# Mutating a nanobody against a bacterial ComF family protein

The target is a bacterial ComF family protein: MNLIKTLLDLIFPLECRICKKTLAAGNLTYICPECFTRIRFIKEPYCLKCGRPLRPFENRVCKNCQKEKRFFKKICSVGLYQGVMREAILLLKYQKVKALISPLGKLLLKYCQENLKMNDFDLVLPVPLYRSKRREREFNQAEVFARMIAEHYSLPLFQKNLLRIRDTRTMSGLNPEERRRNVKDAFLVKRKEEVKNRRILLIDDICTTGATVDECCKVLLTAGAKEVTILTLARTS

The starting nanobody, numbered sequentially along its chain: QVQLVETGGGLVQPGGSLRLSCTASGFTSGFYFATWYRQAPGKQRELVAVISDVLDYINYTDSVRGRFTISRDNTKNMVYLQMNSLKPEDTAVYYCNVDNTDSWGQGTQVTVSS

Predicted complex (target, then binder):
């Protein structure tokens, strides 16, 4: 129909951020359906504490959670940290492909709507980044997702309260004990009154061993929080 | 465990219509997308249709586009496939799936014959 519009589509195509396939005009999710259907979502059975997928004959609480003392009430995760989910998170986190905020945020909101009783929460918080003078304004996707959830459900989100006070950026290659040591004493609650007696939903992008979120929960509970539930986009199996 | 139950199949003449239903249960979480597949005798299972409310997306394999309509009832965890203008080539056992789970139902037989 319009030659000029057709030529503009050839010059400035909308692409899937995962596979680079051309997307239909007006696509607002930036992930093509073929990539989206390859995401591995977590379904029952999964561990009642940490959310790790379980085999049919396993106990409802996985072996690690039976052995380890956990401060969080439970961890909920949308999908497995593999394939398309992993790539999407890495693109957002390290290459700052912010178009992916929309489809990933929609996954979290759908999870909340279908799997959580949002009336059970009084406060939403993100897992914080370490902030230095050189990295004061660094993008924190957990904060963006936490804000989306808080705004959708009209829940408070208090900025600059749960802080990461030590640079603990690398968890890669660490075993569970090393991960716990890496995050020990890395977090602080600046204003205890904001979390006292609150039922908190804590937001992060990825859960592996749960060490980071458990340390956050320890600090929040010590500051007087009533309970802390974790929601992540992905977790390892 | 996810359980999938397909119903609505049957014998119809060419040009006829059928409406397939899929009930998904065995989980408390919702699902992010649903699919219909079909398997004709001696052939591999093939994708027929996909629906995702999260992406506002519906797609069909070329051979059924314009004749089949996938839909979903969010309140009942139900997925439907309206099949119009049926052809003998549509004869197969039809299966639904949600979120590419490894669980499969028994399927529902659709036979298009005079």
């Amino acid at each position: 129909m319009n030659l000029i519009k057709t030529l503009l589509d050839l010059i400035f195509p909308l692409e899937c951020r995962i596979c680079k396939k051309t997307l239909a005009a007006g696509n607002l999710t930036y992930i093509c359906p073929e990539c989206f259907t390859r995401i591995r979502f977590i379904k029952e059975p999964y561990c009642l504490k940490c959310g790790r997928p379980l085999r049919p004959f396993e106990n409802r609480v996985c072996k690690n959670c039976q052995k380890e003392k956990r401060f969080f009430k439970k961890i909920c995760s949308v999908g497995l940290y593999q394939g398309v989910m992993r790539e999407a998170i890495l693109l957002l986190k390290y290459q700052k492909v912010k178009a992916l905020i929309s489809p990933l945020g929609k996954l979290l909101l759908k999870y909340c709507q279908e799997n959580l009783k949002m009336n059970d929460f009084d406060l939403v918080l993100p897992v914080p980044l370490y902030r230095s003078k050189r990295r004061e304004r660094e993008f924190n996707q957990a904060e963006v997702f936490a804000r989306m959830i808080a705004e959708h459900y009209s829940l408070p989100l208090f900025q600059k309260n749960l802080l990461r006070i030590r640079d603990t950026r690398t968890m890669s290659g660490l075993n569970p004990e090393e991960r716990r040591r890496n995050v020990k004493d890395a977090f602080l609650v600046k204003r205890k009154e904001e979390v006292k007696n609150r039922r908190i939903l804590l937001i992060d992008d990825i859960c592996t061993t749960g060490a980071t979120v458990d340390e956050c929960c320890k600090v929040l509970l010590t500051a007087g929080a009533k309970e802390v539930t974790i929601l992540t986009l992905a977790r390892t199996s | 465990q996810v359980q999938l139950v397909e119903t609505g199949g049957g014998l119809v003449q060419p040009g006829g219509s059928l409406r397939l239903s899929c009930t998904a249960s065995g989980f408390t979480s919702g699902f992010y997308f649903a699919t219909w597949y079909r398997q004709a005798p001696g052939k591999q299972r093939e994708l027929v249709a996909v629906i995702s409310d999260v992406l506002d997306y519906i797609n069909y394999t070329d051979s059924v586009r314009g004749r089949f309509t996938i839909s979903r009832d969010n309140t009942k965890n139900m997925v439907y496939l309206q099949m119009n203008s049926l052809k003998p080539e549509d004869t197969a056992v039809y299966y639904c799936n949600v979120d590419n789970t490894d669980s499969w139902g028994q399927g529902t037989q659709v036979t298009v014959s005079s």

All structures and binding outcomes here are computed, and none has been tested by experiment.

## T28R

If we make T28R, do we lose affinity?

Prediction: No, affinity is kept. In the binder's CDR1, T28 hydrogen-bonds to target E44 through both backbone and side chain. Arginine keeps the backbone bond, rests against E44 and forms a salt bridge with it. Trading one polar contact for another appears to be an even exchange, so the starting design remains the incumbent.

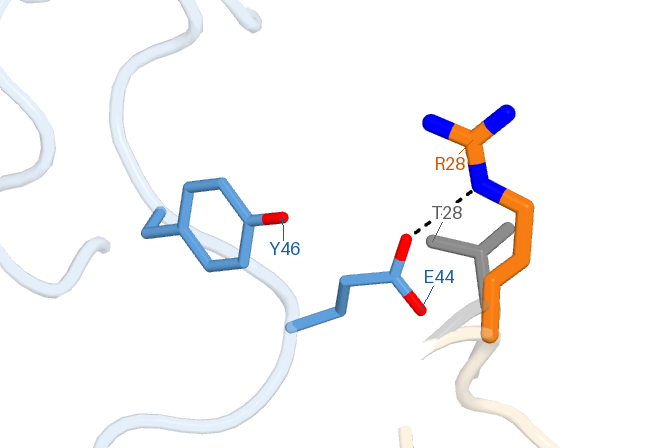
T28R near target E44 and Y46, with the old side chain in gray, the new one in orange and target residues in blue. Throughout, dashed lines are the polar contacts of just the one model drawn; the discussion ignores those that don't recur across predictions.

## F33P

Is F33P affinity-enhancing, affinity-reducing or affinity-neutral?

Prediction: Strongly affinity-reducing. The binder's F33, also in CDR1, lies against target F36, T37 and F41. With proline there, the complex cannot be modelled with confidence. Proline restricts the backbone and has no amide hydrogen to donate, so it may distort this stretch of the binder. We keep F33.

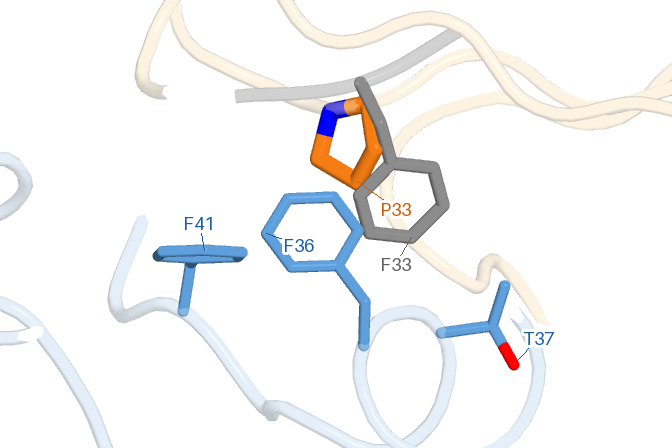
F33P with target F36, T37 and F41.

## N100Q

What is N100Q likely to do to binding?

Prediction: Likely nothing. In this design, N100 in the binder's CDR3 only grazes target T37 and R40. Glutamine offers the same amide on a longer arm and makes equally faint contact, which may be why the swap goes unnoticed. The incumbent stands.

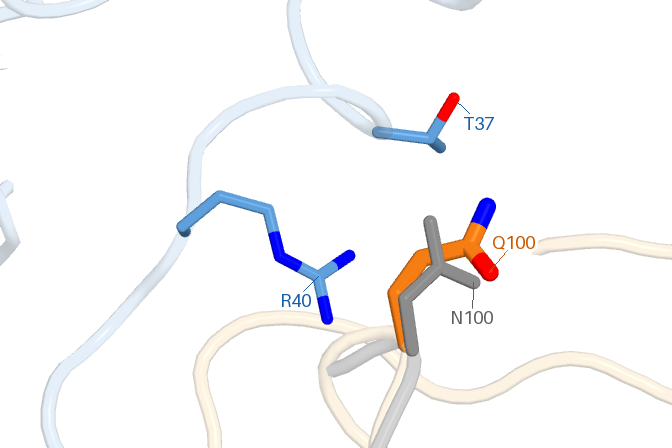
N100Q beside target T37 and R40.

## V54I

Should we prioritize V54I when choosing which binders to make?

Prediction: No, deprioritize it; binding falls. V54 in the binder's CDR2 nestles against target F36, K106 and K110, all on helices. Isoleucine keeps both lysines and reaches L107 but loses F36, while binder N100 settles against target T37. The extra carbon may fit this spot less well, and valine stays.

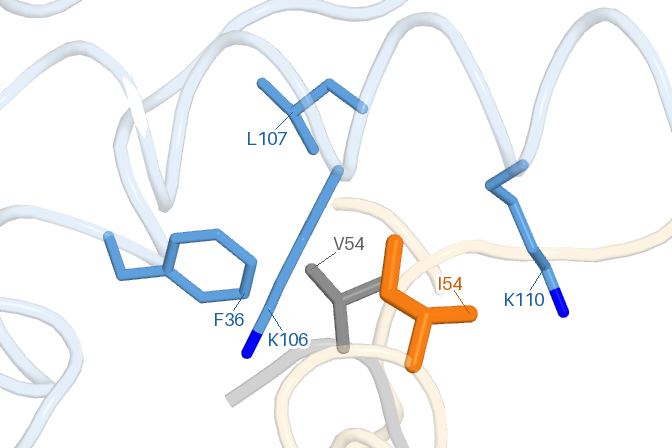
V54I among target F36, K106, L107 and K110.

## F33N

Does the F33N variant hold on to the target more tightly?

Prediction: Seemingly yes. Asparagine gives up the ring's contacts with target F36 and F41, but stays against T37 and hydrogen-bonds to its backbone. The surrounding interface adjusts too: binder Y32 bonds to the backbone of target Y111, binder V50 meets target T37, and binder Y57 meets target E34, although binder L55 leaves target T29.

A smaller, polar residue may let its neighbors seat better. It also suggests that proline's problem goes beyond losing the ring. F33N becomes the incumbent.

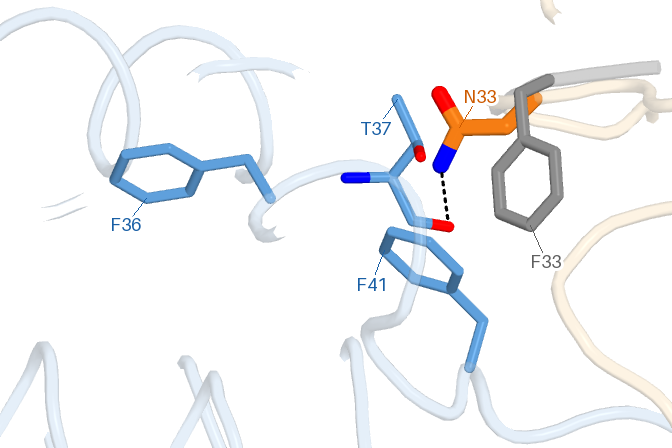
F33N with target F36, T37 and F41.

## F31E

Does adding F31E cost us affinity?

Prediction: Yes, affinity falls. The binder's F31, in CDR1, only brushes target K43 and K110, and glutamate forms a salt bridge with neither. Elsewhere, binder S29, G30 and N100 gain hydrogen bonds to target I42, N115 and T37, respectively. However, the binder loses V2's contact with K43, T28's hydrogen bond to E44 and N100's bond to the R38 backbone.

The direct contacts do not explain the drop; phenylalanine may help shape the loop. We keep it.

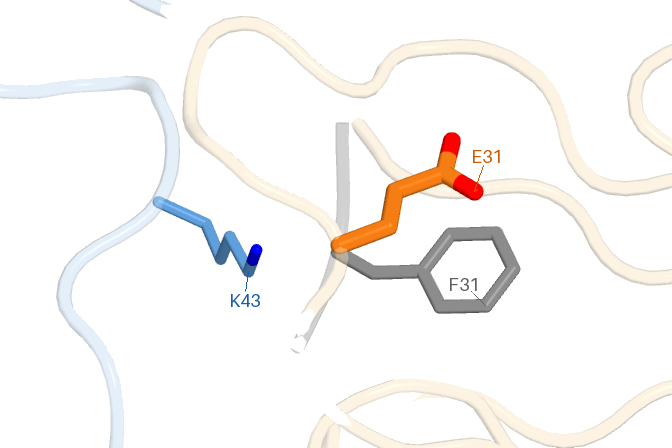
F31E near target K43.

## S29N

How should we categorize S29N: affinity-enhancing, affinity-reducing or affinity-neutral?

Prediction: Affinity-neutral. S29 in the binder's CDR1 hydrogen-bonds to N115 on a target helix. Asparagine preserves that bond and adds some packing against the same residue. Either small polar side chain seems able to do the job, and the F33N design remains the incumbent.

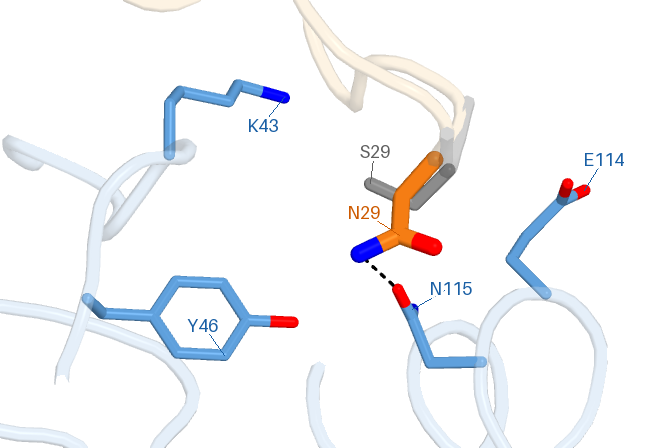
S29N with target K43, Y46, E114 and N115.

## D99L

What is D99L likely to do to binding?

Prediction: Likely diminish it sharply. D99 in the binder's CDR3 sits against F41 and K43 on a target loop and forms a salt bridge with K43. Leucine is roughly similar in shape but uncharged, and the variant yields no reliable bound structure. The charge pair is probably an anchor, so aspartate stays.

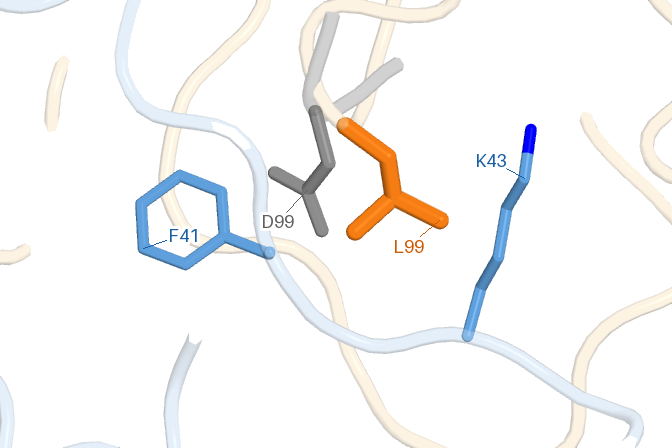
D99L beside target F41 and K43.

## Y57H

Does Y57H deserve priority among the binders we make?

Prediction: Yes, prioritize it; binding rises. Y57 in the binder's CDR2 leans on target P33 and E34 at the start of a helix. Histidine keeps the P33 contact, lets go of E34 and hydrogen-bonds to the preceding loop, at T29 and the backbone of I31. Its compact ring, with nitrogens that can donate or accept hydrogen bonds, seems well matched to these polar groups.

Binder N33 and S52 also gain contact with target F36, and binder T35 with target T37. N33 loses its bond to the T37 backbone, so that bond appears dispensable. The incumbent is now F33N+Y57H.

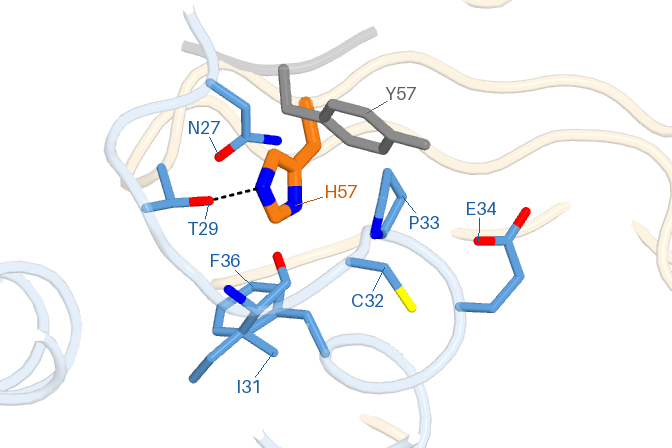
Y57H with target T29, I31, P33 and E34.

## Y32N

Does the Y32N variant grip the target more tightly?

Prediction: Seemingly not; its grip loosens greatly. Y32 in the binder's CDR1 fits among target F41, V78, L107 and K110 and hydrogen-bonds to the L107 backbone. Asparagine retains the F41 contact and bonds to K110, but no longer reaches V78 or L107. Binder F31 gains a backbone bond to K110, while binder G30 loses one to target E114.

New polar contacts apparently cannot replace a ring filling this largely hydrophobic site. Tyrosine stays.

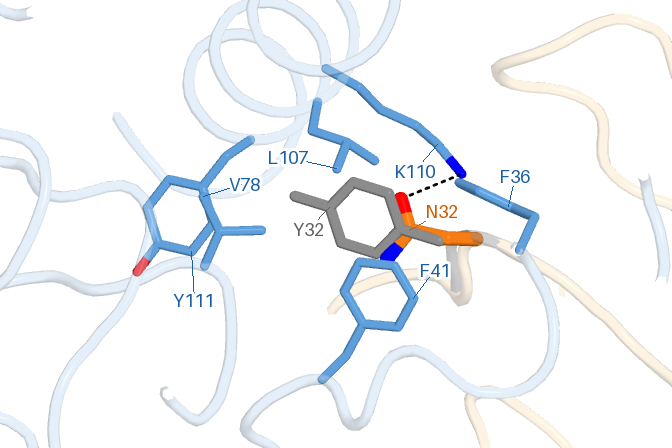
Y32N among target F41, V78, L107 and K110.

## N100S

If we make N100S, do we lose affinity?

Prediction: Yes, affinity falls steeply. The binder's N100 is more engaged in the incumbent than in the starting design: it touches target R38, hydrogen-bonds to that residue's backbone and uses its own backbone to bond to R40. Serine keeps the R40 bond but switches from R38 to the T37 backbone.

The backbone bonds from binder D99 to target F41 and from binder H57 to target I31 disappear, despite a new salt bridge between binder D53 and target K110. Serine may be too short to hold CDR3 in register, and we keep asparagine.

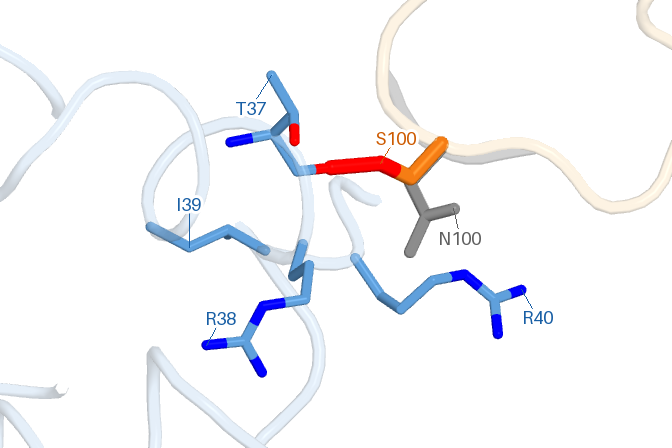
N100S along target T37, R38, I39 and R40.

## Y32L

Is Y32L affinity-enhancing, affinity-reducing or affinity-neutral?

Prediction: Strongly affinity-reducing. Leucine is hydrophobic, which should suit target F41, V78 and L107, yet no dependable binding arrangement emerges. It lacks the length and flat ring of the binder's tyrosine, along with the hydroxyl available to bond to the L107 backbone. Hydrophobicity alone seems insufficient, and the incumbent stands.

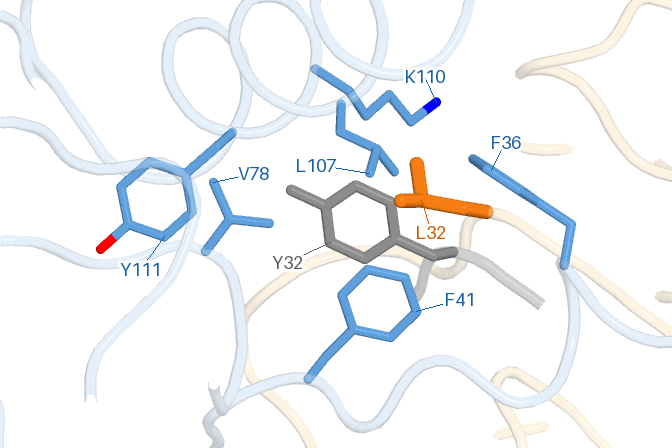
Y32L with target F41, V78, L107 and K110.

## D99V

What effect is D99V likely to have on binding?

Prediction: It is likely to diminish it severely. In the incumbent, binder D99 makes a backbone-to-backbone hydrogen bond with target F41, alongside its packing and its salt bridge to K43. Valine, like leucine, leaves the binder's placement uncertain. Both remove the negative charge, which strengthens the case that K43 needs an acidic partner. D99 stays.

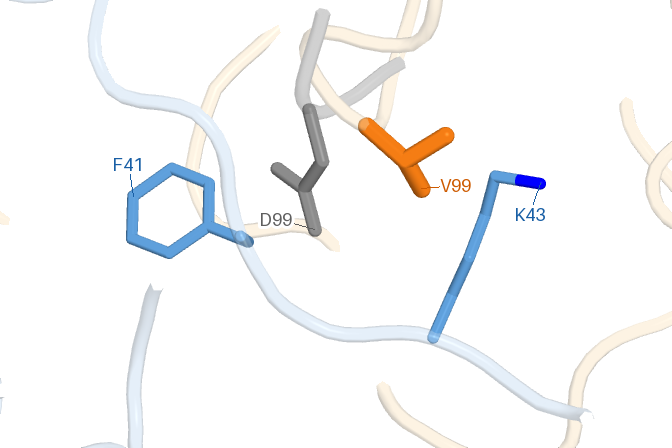
D99V beside target F41 and K43.

## Y32S

Should we prioritize Y32S when choosing binders to make?

Prediction: No, deprioritize it; binding falls sharply. Serine has a hydroxyl, but holds it far closer to the binder's backbone than tyrosine does, and has little bulk to offer target F41, V78, L107 and K110. No convincing complex results. Together with asparagine and leucine, it suggests that this site needs a large ring, so we retain Y32.

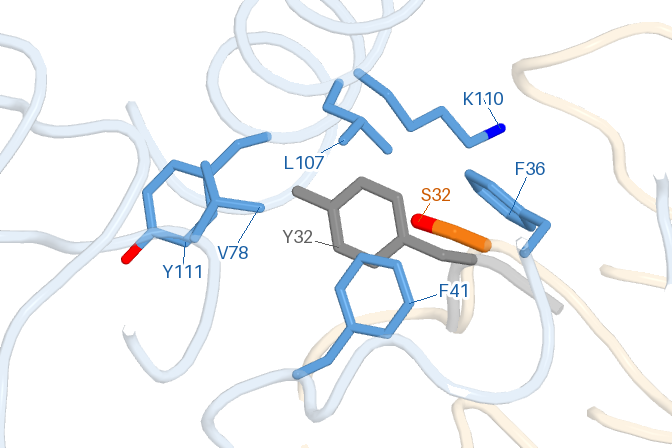
Y32S among target F41, V78, L107 and K110.

## V54W

Does the V54W variant hold the target more tightly?

Prediction: Seemingly not; its grip loosens. The incumbent's V54 contacts target F36, K106, L107 and K110. Tryptophan trades K106 for P103 and keeps the rest. Binder N33, D53 and H57 gain polar contacts with target T37, K110 and E34, respectively. Meanwhile, binder F27 leaves K43, G30 loses its bond to E114, and N33 comes away from F36.

As with isoleucine, extra bulk may nudge the binder out of its best fit. Valine stays.

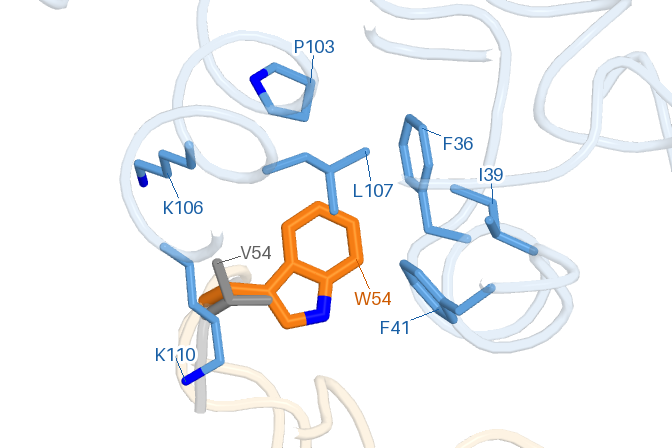
V54W with target F36, P103, K106, L107 and K110.

## N100T

Do we give up affinity with N100T?

Prediction: Yes, a great deal. Like serine, threonine bonds to the backbone of target T37 in place of R38. It keeps the backbone bond to R40 and adds packing there, but binder T35 leaves target T37, and binder D99 again loses its backbone bond to target F41. That shared pattern suggests that a short hydroxyl side chain cannot stand in for the amide. The incumbent is unchanged.

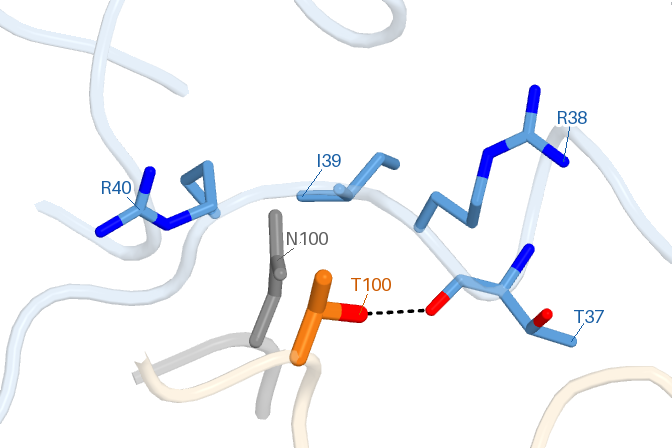
N100T along target T37, R38, I39 and R40.

## What this target wants from a binder

The best design is F33N+Y57H, with a confidently modelled interface and predicted binding far better than the start's: QVQLVETGGGLVQPGGSLRLSCTASGFTSGFYNATWYRQAPGKQRELVAVISDVLDHINYTDSVRGRFTISRDNTKNMVYLQMNSLKPEDTAVYYCNVDNTDSWGQGTQVTVSS

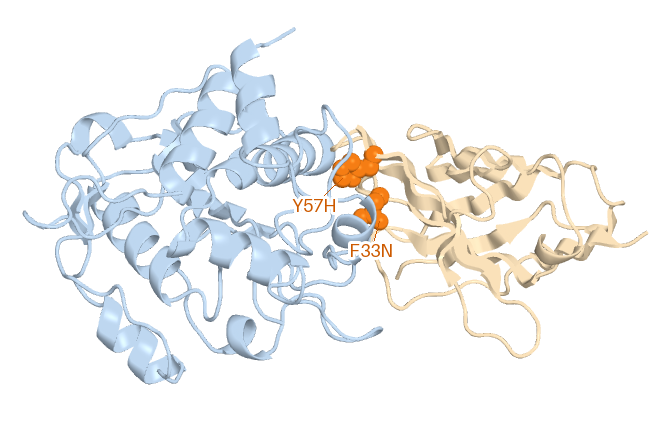
The final complex, with the target in pale blue, the binder in pale orange and the side chains that differ from the start as orange spheres.

The predictions favor three anchors on the binder: tyrosine at 32 to fill the site among target F41, V78, L107 and K110; aspartate at 99 to pair with target K43; and asparagine at 100 to reach the backbone of target R38. Glutamine at 100 is neutral in the starting design, but is untested once that position is fully engaged.

Around target F36, they favor modest side chains: asparagine at binder position 33 and valine at 54. Histidine at 57 suits the polar groups of target T29 and I31. Binder positions 28 and 29 are more forgiving, accepting polar replacements that keep a link to target E44 and N115, respectively.

The predictions argue against proline at 33, glutamate at 31, extra bulk at 54, smaller nonaromatic residues at 32, hydrophobic replacements at 99, and serine or threonine at 100.